Side-Chain Requirements for a Minibinder Against a Bacteroidota Cupin Protein

A surface that mixes exposed tryptophans with charged loops poses a particular chemical problem: a binder must cover the nonpolar groups while compensating any polar group that it removes from water. The site examined here, on a cupin domain-containing protein from Bacteroidota, was such a surface, and its partner was a helical minibinder of 76 residues. All structures and binding outcomes were predicted by computation, and none came from an assay.

Target sequence: MEKNSEFIEVIRIINDNDGNSSFEKGRIPVLKPIKTTSFWISNKTEEWEKSEHTAPRKQYVVTLDGKIRFKVSDGSTFIIEPGIILLAEDVEGKGHSWEMEEGEKWVRIYIPVIDSGEDFFVPDY

Starting binder sequence: SIEAEYERKREAIRRRYMRRVRRLRRRYDREMAEAGEFSLELLMQYMAEHREIQKDYYLDMKAVNAEEEAALEAAQ

Folding the sequences together gives this model.
Amino acid sequence: MEKNSEFIEVIRIINDNDGNSSFEKGRIPVLKPIKTTSFWISNKTEEWEKSEHTAPRKQYVVTLDGKIRFKVSDGSTFIIEPGIILLAEDVEGKGHSWEMEEGEKWVRIYIPVIDSGEDFFVPDY
Amino acid sequence: SIEAEYERKREAIRRRYMRRVRRLRRRYDREMAEAGEFSLELLMQYMAEHREIQKDYYLDMKAVNAEEEAALEAAQ
Repeated sequence: MEKNSEFIEVIRIINDNDGNSSFEKGRIPVLKPIKTTSFWISNKTEEWEKSEHTAPRKQYVVTLDGKIRFKVSDGSTFIIEPGIILLAEDVEGKGHSWEMEEGEKWVRIYIPVIDSGEDFFVPDY
Repeated sequence: SIEAEYERKREAIRRRYMRRVRRLRRRYDREMAEAGEFSLELLMQYMAEHREIQKDYYLDMKAVNAEEEAALEAAQ
């Protein structure tokens, strides 16, 4: 029996019409190439990194280790941990913040999505 | 009110942060386009400057919030 496709869970942070950050749950299909320039790895969790800020660019964030609570403009939160990919697109407005839900580490890869490239994000219905 | 005054100060800090980020991004996009191909040096410079802007934003907000706390205490 052959499966047609599989998906990975993604949470996307976007700007709404008022310029606030909000989020939506969705997914990306496996085996789709995403164009990028280069990627970074970080394990830094300084207070200035956690406090409210905008995404520097449209980017995927892949968590290797850690459990992180993100907060968007209306105060709502979501959890990022291994197996859930973040797609951050709130490059304007008030931005978002995050804090450690568990432990003191967040090991992650930042993968920019080229402006002209596809991200393959599919919102959940 | 004290809260209203300090909310205006925070909004000014947010506007300055956004202006700095937009200016940096426009410059980076322009310089990368003029280079004609991906430049790791330009990317590293962009990332370093963005982190400085983000750190400045954090410090400015921390200072304003502390000032508001002191003003509210003094008004009691």

Each step made one or more changes to the parent sequence, meaning the best binder up to that point, and was judged against it. Changed positions always refer to the binder.

1. Binding was evaluated for H to W at position 50, which was predicted neither to help nor to hurt. In the binder's second helix, H50 had rested against target P56. The larger indole kept that contact and reached target H53, while binder R25 gained a hydrogen bond to the backbone of target V91. These additions brought no evident advantage, and the change was not kept.

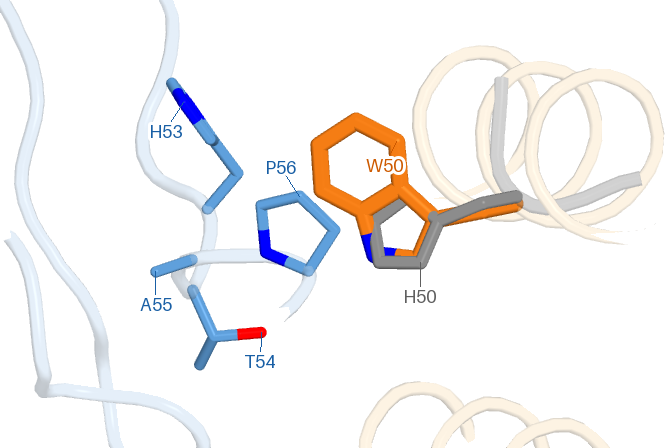
H to W at position 50 beside target H53 and P56, with the old side chain in gray, the new one in orange and target residues in blue. Only one of the repeated predictions is pictured each time, with dashes for its possible hydrogen bonds; a bond that most other predictions lack is treated as absent in the text.

2. For predicted binding, the pairing of Y to R at position 17 with Y to H at position 57 was inconsequential. In the first helix, binder Y17 had packed against and hydrogen-bonded to target T54; in the second, Y57 had hydrogen-bonded to target E52. Both replacements only grazed the target, and binder M18 lost its contact with target E92. The contacts did not explain why these losses were tolerated, and the parent sequence remained.

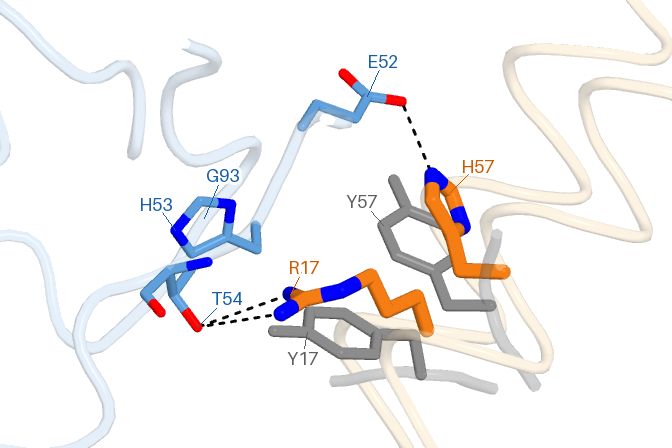
Y to R at position 17 and Y to H at position 57, with target E52, H53, T54 and G93.

3. The variant with R to Y at position 51 performed on par with the parent sequence in the predictions. Either side chain lay against target W48 from the second helix, suggesting that an aromatic ring offered nothing beyond arginine's own packing surface. The change was set aside.

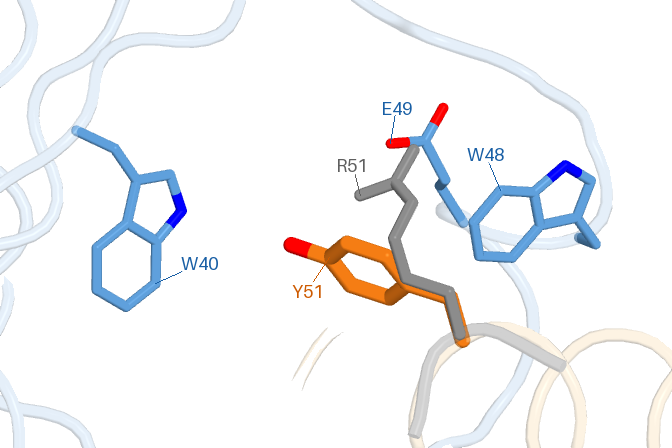
R to Y at position 51, with target W40, W48 and E49.

4. With R to A at position 25 and Y to E at position 58, affinity was predicted to fall sharply. Binder R25 had formed a salt bridge from the first helix to target E92, and Y58, in the second, had covered target E47, W48 and S51. The variant could not be placed reliably, so its contacts were unknown. Substituting a carboxylate for a ring near target E47 was plausibly costly, but the discarded pair did not isolate that effect.

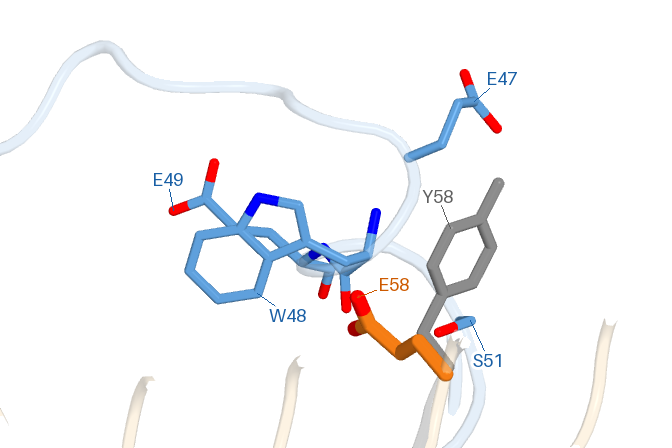
Y to E at position 58, superimposed on the parent sequence's pose, with target E47, W48 and S51.

5. Evaluated together, R to Y at position 25 and Q to M at position 54 hurt predicted binding. Binder Y25 lay against target R57 in place of the bridge to target E92. In the second helix, M54 preserved packing but could not reproduce glutamine's hydrogen bond to the backbone of target W48. New contacts arose at target S38, P56 and R57, but apparently did not offset lost polar links, including those to target E52 and T54. Neither change was kept.

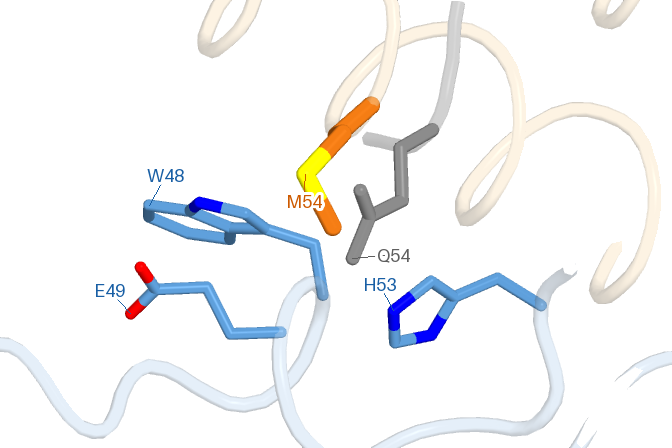
Q to M at position 54, with target W48, E49 and H53.

6. For modelled binding, R to H at position 22 with R to M at position 25 was very harmful. Both first-helix arginines had paired with target E92; afterwards, binder H22 offered only a hydrogen bond and M25 scarcely reached the target. Binder R14 and Y17 also lost contacts, suggesting that removing the positive charges loosened this helix more widely. The pair was rejected.

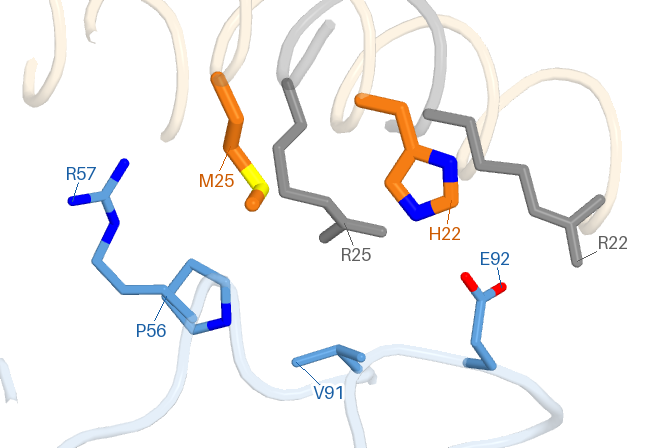
R to H at position 22 and R to M at position 25, with target P56, R57, V91 and E92.

7. The variant with Y to H at position 57 alone was predicted to perform better than the parent sequence, and replaced it. The smaller ring gave up tyrosine's hydrogen bond to target E52, while binder Q54 gained one to target H53. Histidine may have allowed the neighbouring helical turn to settle more favorably.

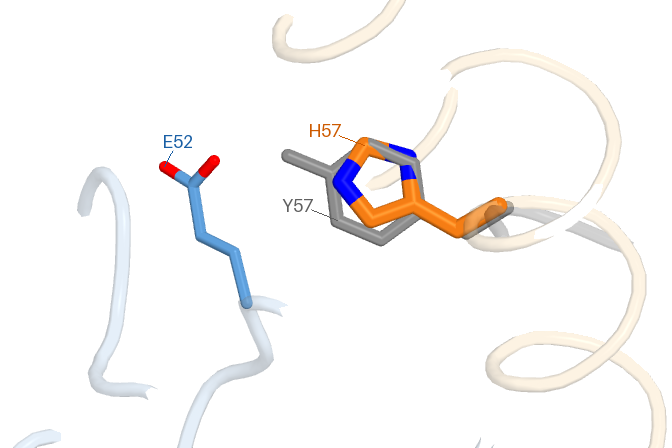
Y to H at position 57, with target E52.

8. With M to D at position 47 and H to F at position 50, affinity was predicted to rise, and both changes were carried forward. In the second helix, M47 had lain against target W40, whereas D47 formed a salt bridge with target R57. Binder F50 still covered target P56, now with a wholly nonpolar ring. Either the charge pairing or the aromatic packing on proline could have accounted for the gain.

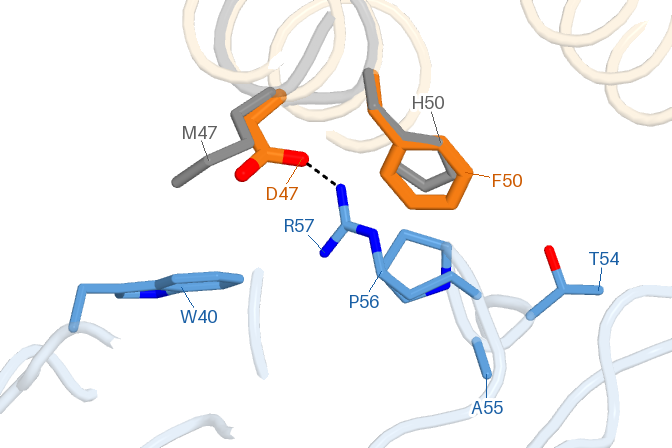
M to D at position 47 and H to F at position 50, with target W40, P56 and R57.

9. Binding was computed for D to W at position 47, which weakened it. Tryptophan packed against target W40 and R57 but forfeited the salt bridge, and binder Q54 lost its hydrogen bond to target H53. Complementary charge appeared more valuable here than bulk, and aspartate stayed.

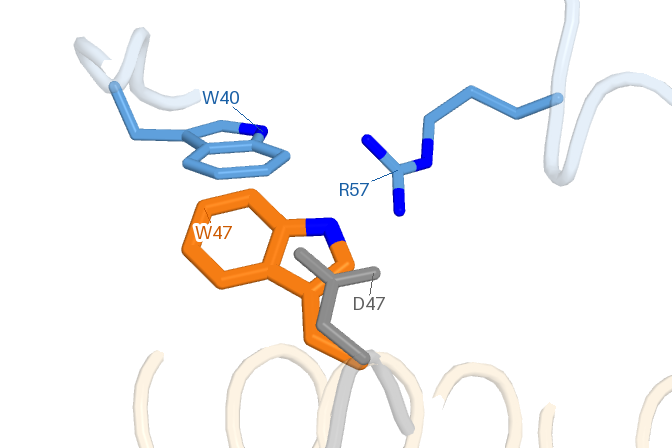
D to W at position 47, with target W40 and R57.

10. For predicted binding, Y to R at position 17 with R to H at position 22 was harmful. Binder R17 still engaged target T54 but missed its backbone, and binder H22 replaced the salt bridge to target E92 with a hydrogen bond and packing. Either loss could have contributed, and neither change was retained.

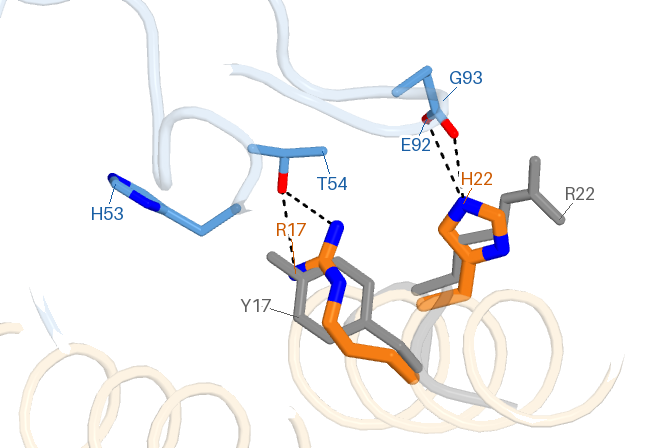
Y to R at position 17 and R to H at position 22, with target T54 and E92.

11. The variant with R to M at position 22 and R to E at position 51 was modelled as level with the parent sequence, which it did not displace. Binder M22 made only marginal contact with target E92, while E51 remained against target W48 despite the reversed charge. The bridge from binder R22 therefore seemed dispensable, at least in this combination.

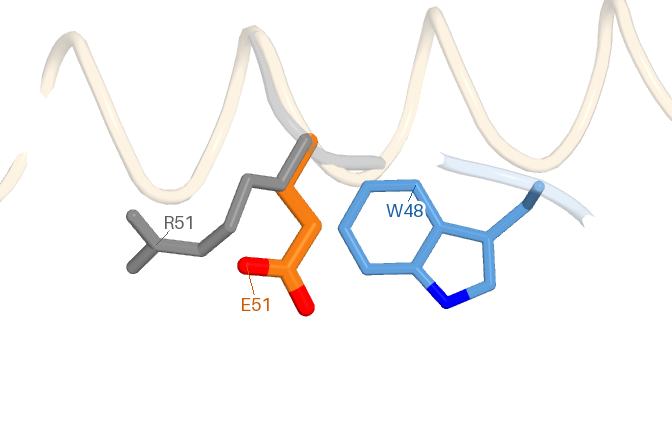
R to E at position 51, with target W48.

12. With R to M at position 51, affinity was expected to hold steady. Methionine met target W48 just as arginine, tyrosine and glutamate had, implying that this contact depended little on charge. Arginine was retained.

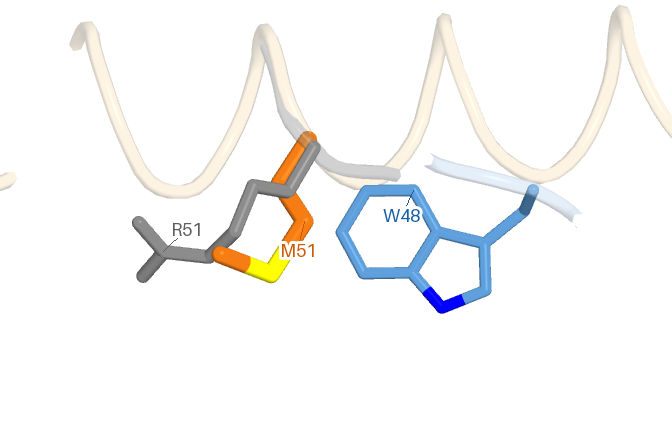
R to M at position 51, with target W48.

13. Evaluated alone, Y to R at position 17 hurt predicted binding and was not kept. Arginine preserved packing and a hydrogen bond with target T54, but lost tyrosine's bond to its backbone, perhaps because a flexible chain positioned its donor less precisely. In step 2, the benefit of binder H57 may have masked this cost.

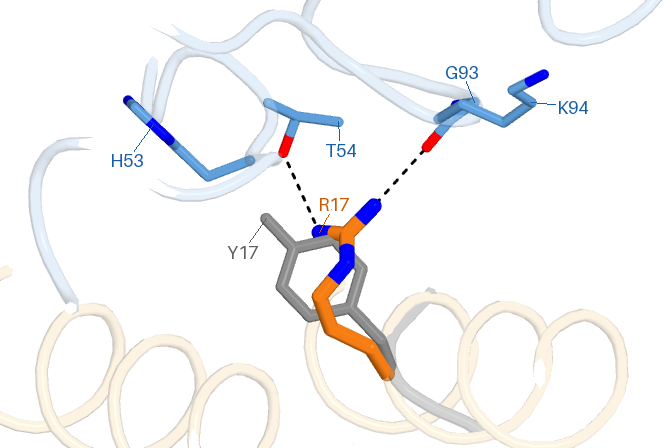
Y to R at position 17, with target H53, T54, G93 and K94.

14. For computed binding, R to E at position 14 with F to M at position 50 was detrimental. In the first helix, E14 turned a salt bridge with target E52 into an encounter between like charges, while binder M50 largely withdrew from target P56. Binder M18 also shifted from target E92 to G93. Repulsion and lost packing were both plausible causes, and the pair was dropped.

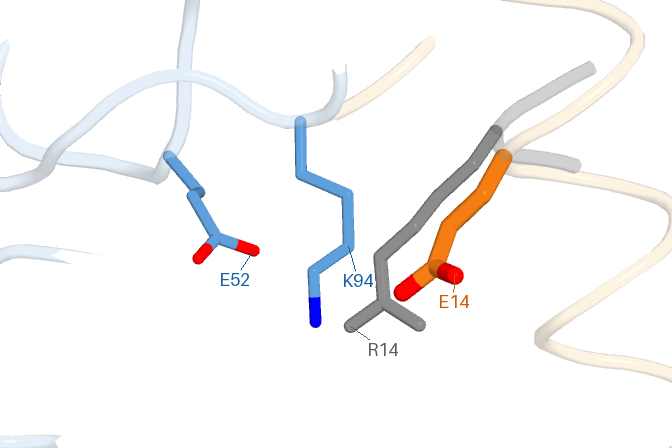
R to E at position 14, with target E52 and K94.

15. The variant with L to R at position 43 was predicted to match the parent sequence. Early in the second helix, L43 had by now only skimmed the target. Arginine hydrogen-bonded to target T37 but lay against the similarly charged target R57, so gain and penalty may have cancelled. Leucine remained.

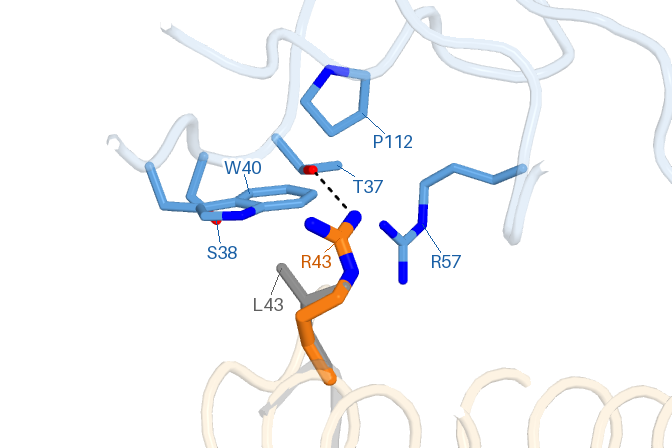
L to R at position 43, with target T37, S38, W40 and R57.

16. With K to W at position 55 and Y to I at position 58, modelled affinity fell steeply. Both second-helix positions still touched target W48, but binder I58 no longer reached target E47, and binder Q54 lost its hydrogen bond to target H53. Added packing by binder F38 and L43 did not rescue the variant. As in step 4, removal of Y58 was a likely cause, though it was never tested alone.

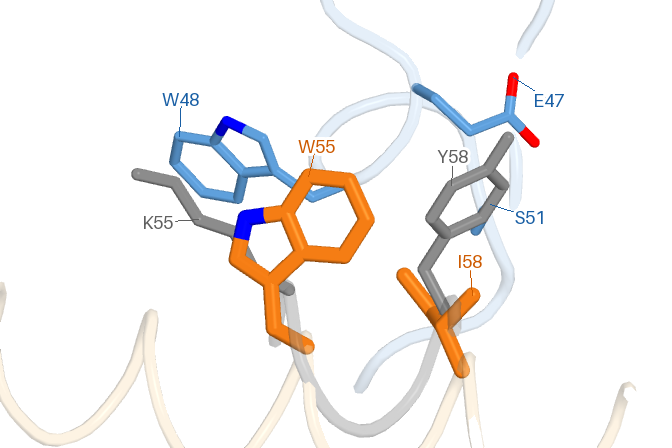
K to W at position 55 and Y to I at position 58, with target E47, W48 and S51.

17. Binding was modelled for L to S at position 43 with K to H at position 55, which neither helped nor hurt. Serine made no lasting contact where leucine had made little, and histidine took over lysine's packing against target W48. Both positions appeared permissive, and the parent sequence stood.

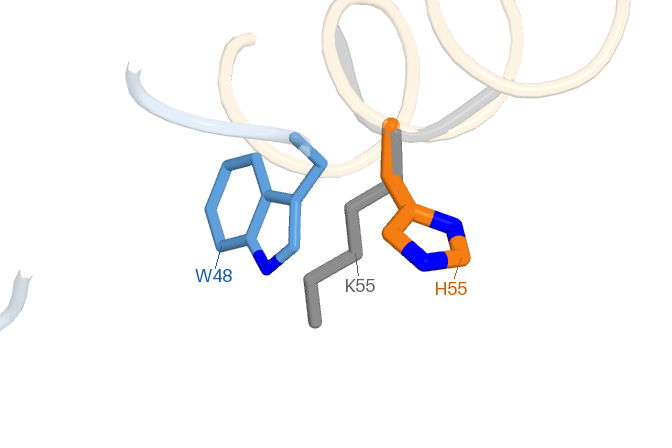
K to H at position 55, with target W48.

18. For predicted binding, M to W at position 18 was harmful. From the first helix, methionine had packed against target E92; tryptophan instead lay on target G93 and hydrogen-bonded to its backbone. The slimmer, flexible methionine perhaps fitted this loop better, and it was kept.

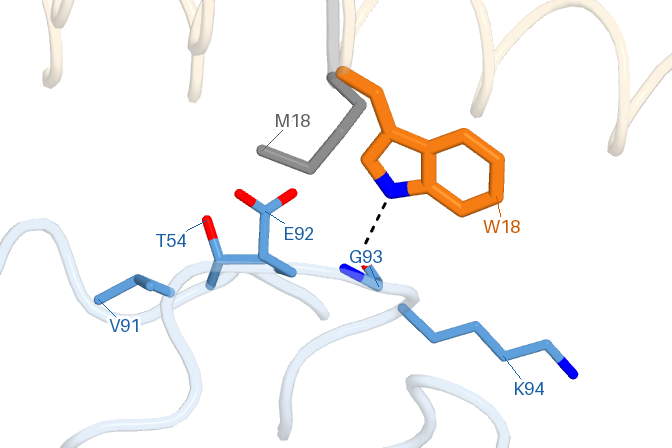
M to W at position 18, with target E92, G93 and K94.

19. The variant with F to W at position 38 and L to F at position 43 performed much like the parent sequence in the predictions. In the binder's loop, W38 extended the contact with target T37 to S38, while binder F43 reached target W40, R57 and P112. The contacts did not reveal why the added packing brought no benefit, and the changes were not adopted.

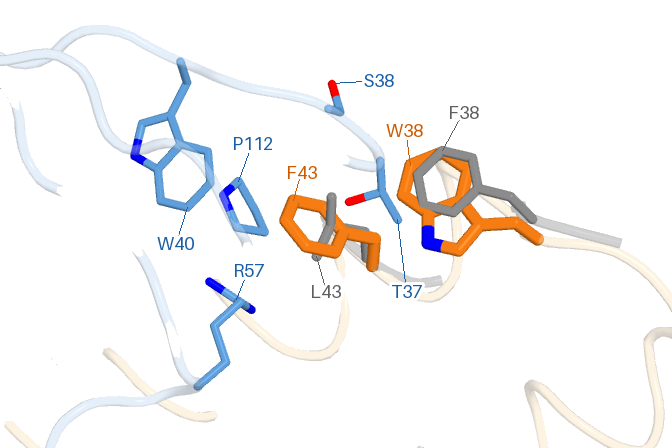
F to W at position 38 and L to F at position 43, with target T37, S38, W40, R57 and P112.

The best design overall was that of step 8, which combined M to D at position 47, H to F at position 50 and Y to H at position 57. It was predicted to bind far better than the starting sequence, and its interface was modelled with confidence.

Final binder sequence: SIEAEYERKREAIRRRYMRRVRRLRRRYDREMAEAGEFSLELLMQYDAEFREIQKDHYLDMKAVNAEEEAALEAAQ

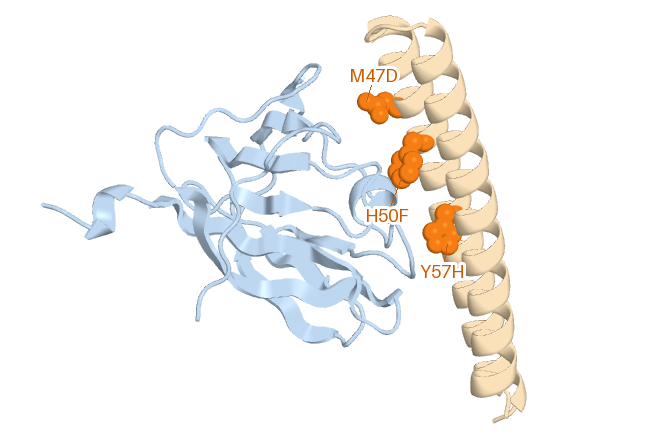
The whole final complex, with the target in pale blue, the binder in pale orange and side chains that differ from the start as orange spheres.

Taken together, the predictions favored a first helix that matched the target's polar loops: tyrosine at position 17 for target T54, methionine at 18 against target E92 and, on the evidence of paired changes, a positive residue at 14 for target E52. On the second helix they favored a carboxylate at 47 for target R57 and histidine over tyrosine at 57. Paired changes also pointed to an aromatic ring at 50 over target P56, a hydrogen-bonding glutamine at 54 and tyrosine at 58 across target E47, W48 and S51. Binder Y46 bonded to the backbone of target P56 but was never varied.

Positions 43 and 51 accepted varied chemistry, and larger rings at 38 and 43 brought no predicted gain. The predictions disfavored tryptophan at 18 or 47, arginine at 17 and, less certainly, an acid at 14. The largest predicted losses came in variants that replaced binder Y58 or removed the arginines at 22 and 25 together.